Designing an antibody Fv against a Brassica TF-B3 domain-containing protein

The target, a TF-B3 domain-containing protein from Brassica: MANSPLHSPINPHFFQPLLPGFTNHLDIPVAFFLKHLERNNKRKTAKLRSDASETTWRVEIDGQRLSDGWEDFAVGHDLRLGDIVIFRHEGELVFHVTALGPSCSEIQYGGYSDEEEDKKGKS

The starting Fv, its heavy (H:) and light (L:) chains each numbered sequentially: VH: EVQLVESGGGLVQPGGSLRLSCAASGYSLNYQLIHWVRQAPGKGLEWVGMINFYDGTTRFNPNFKDRFTISADTSKNTAYLQMNSLRAEDTAVYYCATDISGTGAFDYWGQGTLVTVSS VL: DIQMTQSPSSLSASVGDRVTITCKSSQSLYNSGNKLNYLAWYQQKPGKAPKLLIYWASRLLSGVPSRFSGSGSGTDFTLTISSLQPEDFATYYCQQSRRYPWTFGQGTKVEIK

Backbone model:
Amino acid sequence: MANSPLHSPINPHFFQPLLPGFTNHLDIPVAFFLKHLERNNKRKTAKLRSDASETTWRVEIDGQRLSDGWEDFAVGHDLRLGDIVIFRHEGELVFHVTALGPSCSEIQYGGYSDEEEDKKGKS
Amino acid sequence: EVQLVESGGGLVQPGGSLRLSCAASGYSLNYQLIHWVRQAPGKGLEWVGMINFYDGTTRFNPNFKDRFTISADTSKNTAYLQMNSLRAEDTAVYYCATDISGTGAFDYWGQGTLVTVSS
Amino acid sequence: DIQMTQSPSSLSASVGDRVTITCKSSQSLYNSGNKLNYLAWYQQKPGKAPKLLIYWASRLLSGVPSRFSGSGSGTDFTLTISSLQPEDFATYYCQQSRRYPWTFGQGTKVEIK
């Protein structure tokens, strides 16, 4: 190992603000794509996790964008124009996604029905 | 192409046991929910239970209480349904299925395997 | 458990007809956290596994013909086939995924005259 005082992150992140048209697809930042995803990423399946959901969300990567399945993730998490999503790549096209609202804090999903829901539950 | 294939069905006597397999191809189960759904002859659909391959947790329809268990072998990309203390009313076609993530709607199904419980 | 009741149990219609099937749940399928209803519709032909048509009450699965549509909220849901085709002869099921155990309606058989 070289005597570098800094090292590249093992689990790199990117973020994207949600702009008009975001529900149909989400662009992966070019720098992130080229450094971490370019090889063999023609039509690949990513798996998105979040702290709000018990399950993983299957999303296709088509070129430099999240395509089929992204809208389901966005709708299922009630993502809105102006929200920010932070992706942490955990390897093998698995990403942990954190969503922040315009208040710059993480989106909360604490609605209750006639029966009280467990905070571990998903929507 | 995603394929789910059930196997292990057959004829068994009341009180017996049977293990069904659900093998996936073209699809990694490592971060997915796999569900078992059954359909008695001429009847509707009944959810049996599921396993989350990410953390190994299971959930069951209470109608099956302690008689059925669900397990997984990620190295074989396969889920299992162990059925014990079988009864005549357990006669059905058993399907495995995956849901569209987070929706609980089943987009991929196997062809089903028939379990017949009779003396 | 959430009970799912479909009506009618069966119907006969001609090619080109508008067909409506209803599904009623004993509890709300609405999730206020994301404002979605956890209701799916399936088509099943004899000897085949069910085929998903619609999820979240109204979202059409990719590849499903646009003559199929879903509507409703809370406890009352509708599947509509706007112009019945010969290949639509099948049994249709609704299914809730709002609360475990997940449950299905009893089915609606659609026969073509």

All structures and binding effects here are computed, not measured, and may be mistaken.

L:Gly33 grazes target Asp78 and Tyr109, while framework residue L:Tyr55 lies against target Asp72 and hydrogen-bonds to it. Do L:p.Gly33Tyr and L:p.Tyr55Leu together favour or disfavour binding?

They strongly disfavour predicted binding, so the starting design remains the template, the best design so far. The variant cannot be placed reliably. Leucine has no hydroxyl to offer Asp72, and tyrosine may crowd the glycine's site.

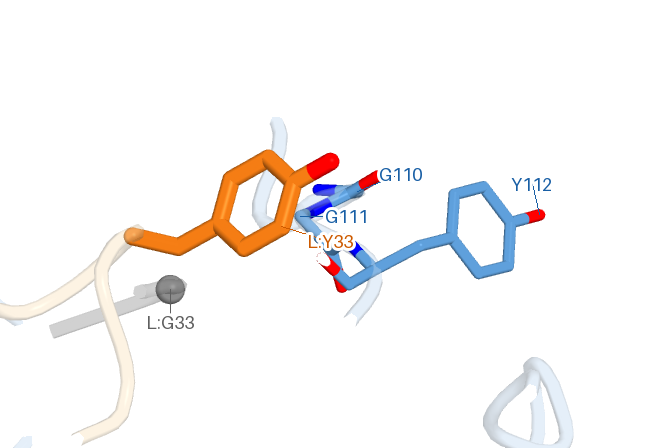
L:p.Gly33Tyr overlaid on the template's pose near target Gly110, Gly111 and Tyr112, with the old residue gray, the new orange and the target blue. In every panel, a dashed line is a polar contact in that particular model; only those that persist from model to model count as bonds in the text.

H:Ser28 hydrogen-bonds through its backbone to target Lys47, H:Leu33 rests on target Thr55, and L:Asn34 hydrogen-bonds to target Gly76's backbone. Does a variant with H:p.Ser28Asp, H:p.Leu33Pro and L:p.Asn34Arg gain or lose affinity?

It loses much predicted affinity and is dropped. No dependable pose emerges. Proline might distort CDR-H1, or arginine overshoot Gly76.

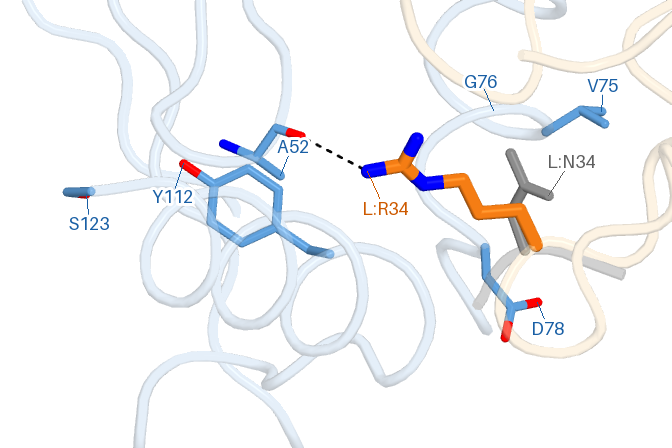
L:p.Asn34Arg with target Ala52, Val75, Gly76 and Asp78.

L:Tyr38 touches target Ser123, L:Tyr55 bonds to target Asp72, and L:Arg59 forms salt bridges with target Glu71 and Asp72. Do L:p.Tyr38Arg, L:p.Tyr55Val and L:p.Arg59Trp hurt or help?

They hurt modelled binding badly, and the template stays. The new contacts are uncertain, but valine and tryptophan probably suit this acidic helix less well than a hydroxyl and a positive charge.

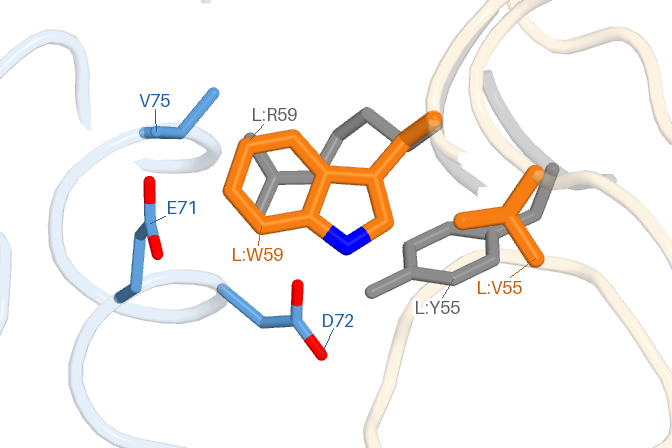
L:p.Arg59Trp and L:p.Tyr55Val overlaid on the template's pose, with target Glu71, Asp72 and Val75.

H:Ser28 and L:Tyr55 bond to target Lys47 and Asp72 respectively, while H:Thr103 has no lasting partner. Is it true that H:p.Ser28Ala, H:p.Thr103Tyr and L:p.Tyr55Met make a weaker binder?

Yes, it is predicted to be far weaker and is discarded. Its position is unresolved. Methionine cannot reproduce the hydroxyl's bond to Asp72, and tyrosine may be too bulky in CDR-H3.

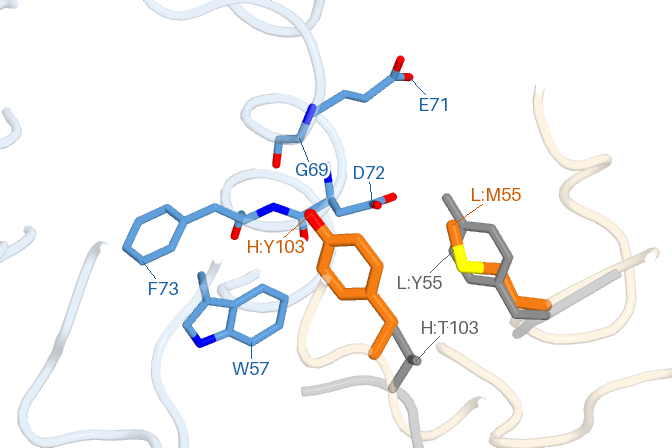
H:p.Thr103Tyr and L:p.Tyr55Met overlaid on the template's pose, with target Trp57, Glu71 and Asp72.

H:Gln32 hydrogen-bonds to target Thr56, H:Thr103 lacks a stable contact, and L:Tyr38 touches target Ser123. Would H:p.Gln32Asn, H:p.Thr103Pro and L:p.Tyr38Leu impair recognition?

No, predicted recognition improves greatly, and this variant becomes the template. H:Asn32 hydrogen-bonds to target Lys47, H:Pro103 lies against target Trp57, and L:Leu38 has no regular partner. H:Ile100 gains a backbone-to-backbone hydrogen bond with target Arg58, H:Leu33 reaches target Glu54, and H:Tyr31 shifts its packing from target Thr56 to Arg49. H:Ser101 lets go of target Thr56 and Trp57. Proline's ring suits an aromatic neighbour and may steady CDR-H3 along the target strand, though no replacement can be credited alone.

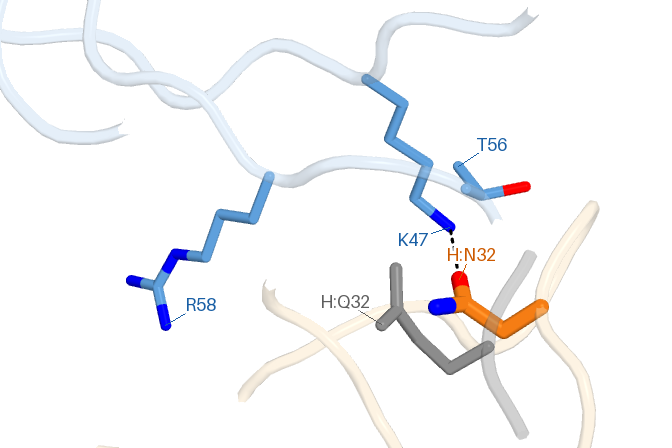
H:p.Gln32Asn with target Lys47, Thr56 and Arg58.

With H:Asn32 bonded to target Lys47 and L:Leu38 unengaged, do H:p.Asn32His and L:p.Leu38Gln favour or disfavour binding?

They favour predicted binding, and both enter the template. H:His32 nestles against target Lys47 and Thr56 and hydrogen-bonds to the latter's backbone, while H:Tyr31 regains its packing there. Histidine's flat, polar ring is a plausible cause, but L:Gln38, which makes no persistent contact, could help indirectly.

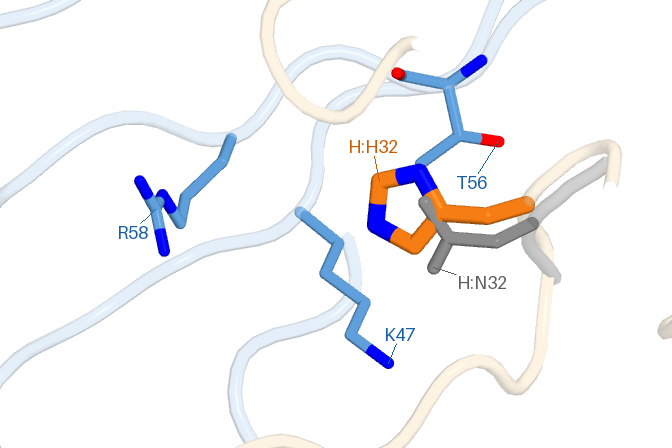
H:p.Asn32His with target Lys47, Thr56 and Arg58.

H:Leu33 leans on target Glu54, and L:Gly33 brushes target Asp78, Tyr109 and Gly110. Is affinity gained or lost with H:p.Leu33Lys and L:p.Gly33Ser?

Computed affinity falls sharply, and neither is kept. Lysine might seem a natural partner for Glu54, yet no trustworthy pose supports that pairing. Lost leucine packing or lost glycine flexibility could be responsible.

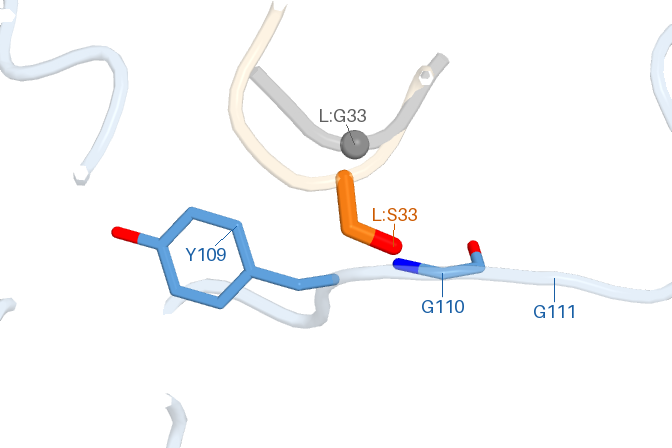
L:p.Gly33Ser overlaid on the template's pose, with target Tyr109, Gly110 and Gly111.

L:Gly33 only skims the target, whereas L:Asn34 sits against target Gly76 and bonds to its backbone. Do L:p.Gly33Arg and L:p.Asn34Arg help or hurt?

They are expected to hurt binding severely, so the template stands. The binding geometry is unclear. Adjacent arginines may be too large here, despite the nearby negative charge of target Asp78.

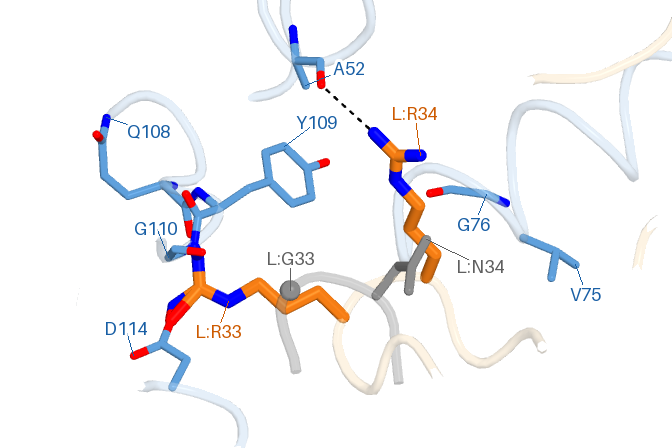
L:p.Gly33Arg and L:p.Asn34Arg with target Val75, Gly76, Tyr109 and Asp114.

H:Met50 grazes target Glu54, and L:Lys35 forms a salt bridge with target Asp78 near the like-charged Arg80. Do H:p.Met50Leu and L:p.Lys35Arg make a weaker binder?

No, predicted binding barely shifts, and the template is unchanged. H:Leu50 has no consistent contact, L:Arg35 keeps both the salt bridge and the positive neighbour, and H:Tyr27 picks up target Thr45. Conserving the charge probably preserves the balance of attraction and repulsion.

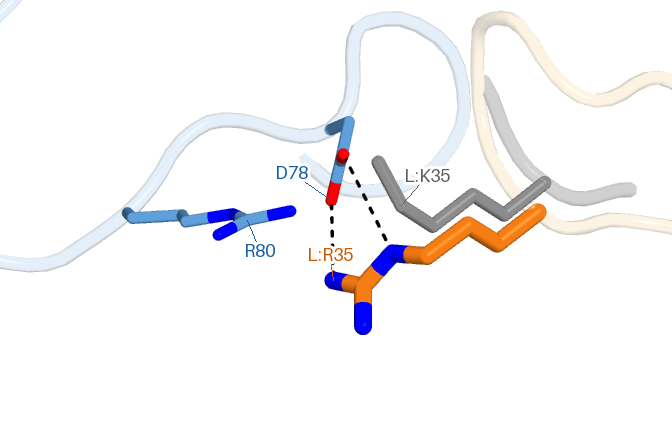
L:p.Lys35Arg with target Asp78 and Arg80.

H:Leu33 meets target Glu54, H:Phe53 has no settled contact, and L:Gly33 brushes target Asp78, Tyr109 and Gly110. Would H:p.Leu33Lys, H:p.Phe53Met and L:p.Gly33Ser impair recognition?

Yes, modelled recognition suffers greatly, and the variant is set aside. There is no reliable pose to explain why. Adding methionine does not rescue the lysine and serine pair.

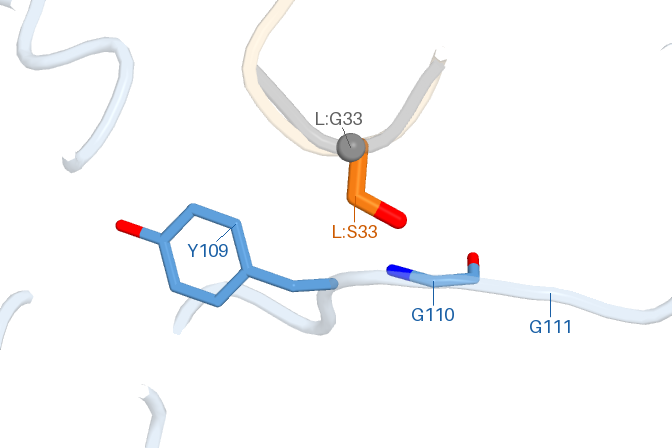
L:p.Gly33Ser superimposed on the template's pose, with target Tyr109, Gly110 and Gly111.

H:Tyr31 lies across target Arg49, Thr56 and Val94, its backbone bonded to Thr56. L:Gly33 skims the target and L:Asn34 holds target Gly76. Do H:p.Tyr31Phe, L:p.Gly33Ser and L:p.Asn34Arg favour or disfavour binding?

They heavily disfavour predicted binding and are not carried forward. With the complex poorly defined, the missing tyrosine hydroxyl cannot be separated from the CDR-L1 changes.

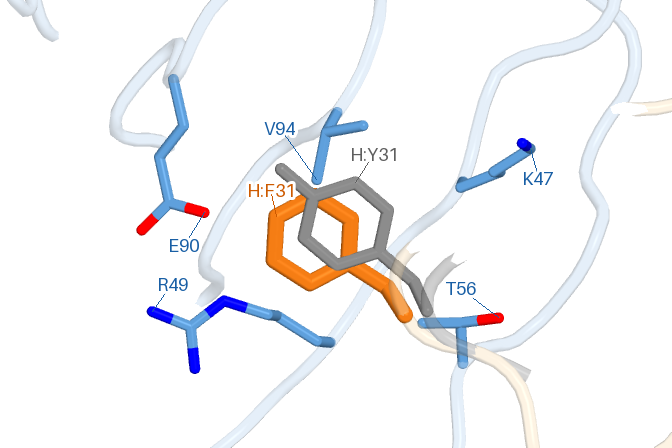
H:p.Tyr31Phe with target Arg49, Thr56, Glu90 and Val94.

H:Tyr27 rests against target Lys47 and Arg58, and L:Leu36 against target Val75. Does combining H:p.Tyr27Gln with L:p.Leu36Trp gain or lose affinity?

It loses a great deal of predicted affinity, and the template remains. No clear arrangement emerges. Glutamine lacks an aromatic face for those long basic side chains, and tryptophan may overfill the space beside Val75.

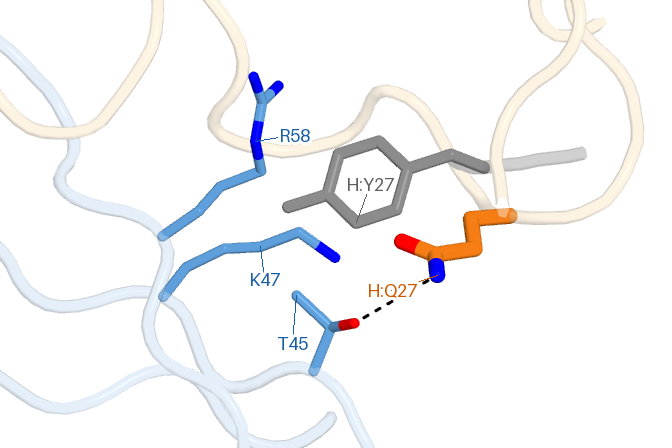
H:p.Tyr27Gln with target Thr45, Lys47 and Arg58.

H:Tyr31 covers target Arg49, Thr56 and Val94, while L:Leu36 meets target Val75. Do H:p.Tyr31Phe and L:p.Leu36Phe hurt or help?

They hurt computed binding substantially and are dropped. The contacts cannot be assigned. Though both replacements look mild, the hydroxyl, leucine's compact shape or both may matter.

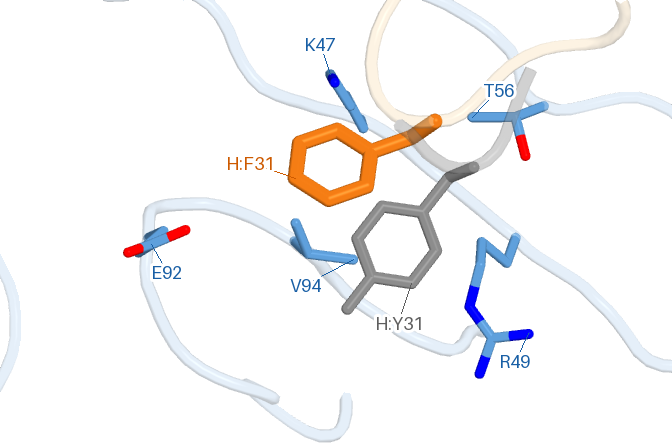
H:p.Tyr31Phe overlaid on the template's pose, with target Arg49, Thr56, Glu92 and Val94.

H:Tyr31 covers that same patch, H:Ile100 pairs with target Arg58, and L:Asn34 bonds to target Gly76. Is it true that H:p.Tyr31Phe, H:p.Ile100Leu and L:p.Asn34Arg weaken the binder?

Yes, predicted binding is far weaker, and the template stays. H:Leu100 preserves the Arg58 contacts. H:Phe31 keeps its backbone bond and touches target Val94, but no longer packs against Arg49 or Thr56. L:Arg34 leaves Gly76 to hydrogen-bond with target Ser53 and Ala52's backbone, while L:Lys35 adds packing against target Asp78. The new contacts apparently fail to make up for those lost.

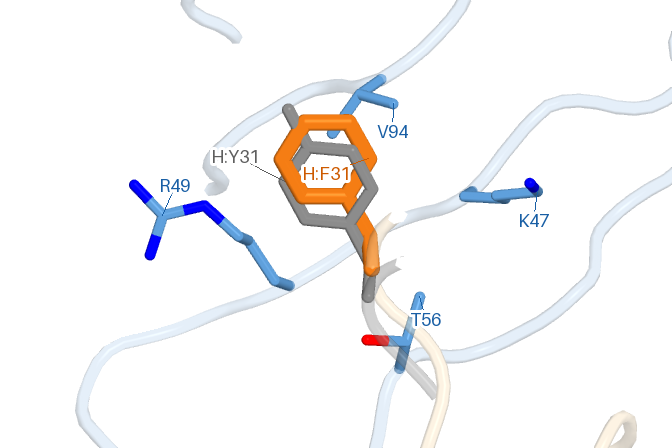
H:p.Tyr31Phe with target Lys47, Arg49, Thr56 and Val94.

H:Tyr31 spans target Arg49, Thr56 and Val94, and H:Leu33 touches target Glu54. Would H:p.Tyr31Phe and H:p.Leu33Phe impair recognition?

Yes, predicted recognition is badly impaired, and neither is adopted. No convincing pose is found. Every variant with H:Phe31 fares poorly, suggesting that the hydroxyl matters, but each carries other replacements, here a ring that may crowd Glu54.

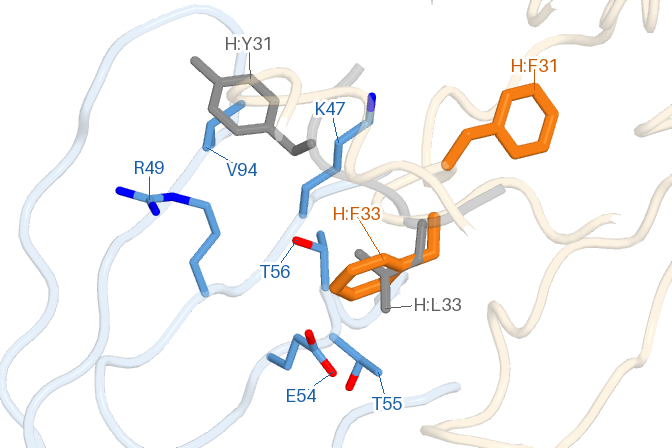
H:p.Tyr31Phe and H:p.Leu33Phe overlaid on the template's pose, with target Arg49, Glu54, Thr55 and Thr56.

The best design overall, predicted to bind far better than the start, differs from it by H:p.Gln32His, H:p.Thr103Pro and L:p.Tyr38Gln: VH: EVQLVESGGGLVQPGGSLRLSCAASGYSLNYHLIHWVRQAPGKGLEWVGMINFYDGTTRFNPNFKDRFTISADTSKNTAYLQMNSLRAEDTAVYYCATDISGPGAFDYWGQGTLVTVSS VL: DIQMTQSPSSLSASVGDRVTITCKSSQSLYNSGNKLNQLAWYQQKPGKAPKLLIYWASRLLSGVPSRFSGSGSGTDFTLTISSLQPEDFATYYCQQSRRYPWTFGQGTKVEIK

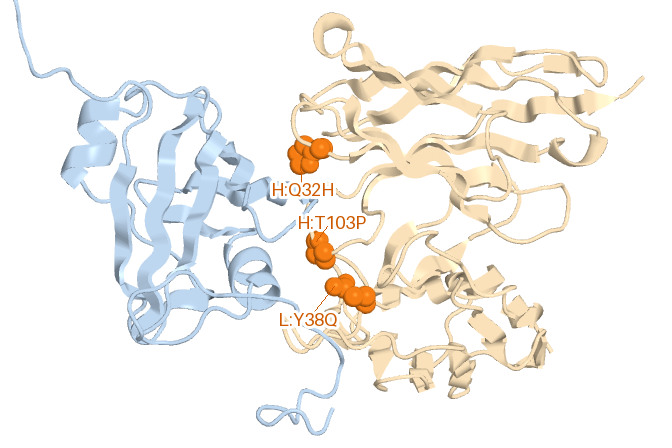
The final complex, with the target pale blue, the binder pale orange and the side chains that differ from the start as orange spheres.

What does this target want from a binder?

Along its strands, the predictions favour rings and backbone hydrogen bonds: H:Tyr27 against target Lys47 and Arg58, H:Tyr31 across target Arg49, Thr56 and Val94, H:His32 at target Lys47 and Thr56, H:Pro103 against target Trp57, and H:Ile100 paired with target Arg58. Around the acidic helix, they favour hydrogen-bond donors and positive charges: L:Tyr55 for target Asp72, L:Asn34 for target Gly76, L:Arg59 for target Glu71, and L:Lys35 or arginine for target Asp78. L:Trp56 spans strand and helix, while H:Leu33 and L:Leu36 supply medium-sized nonpolar packing.

The predictions argue against enlarging L:Gly33, putting arginine in place of L:Asn34, making L:Leu36 aromatic, or replacing H:Tyr31, H:Leu33 or L:Tyr55. All these changes come in combinations, so each caution is an inference.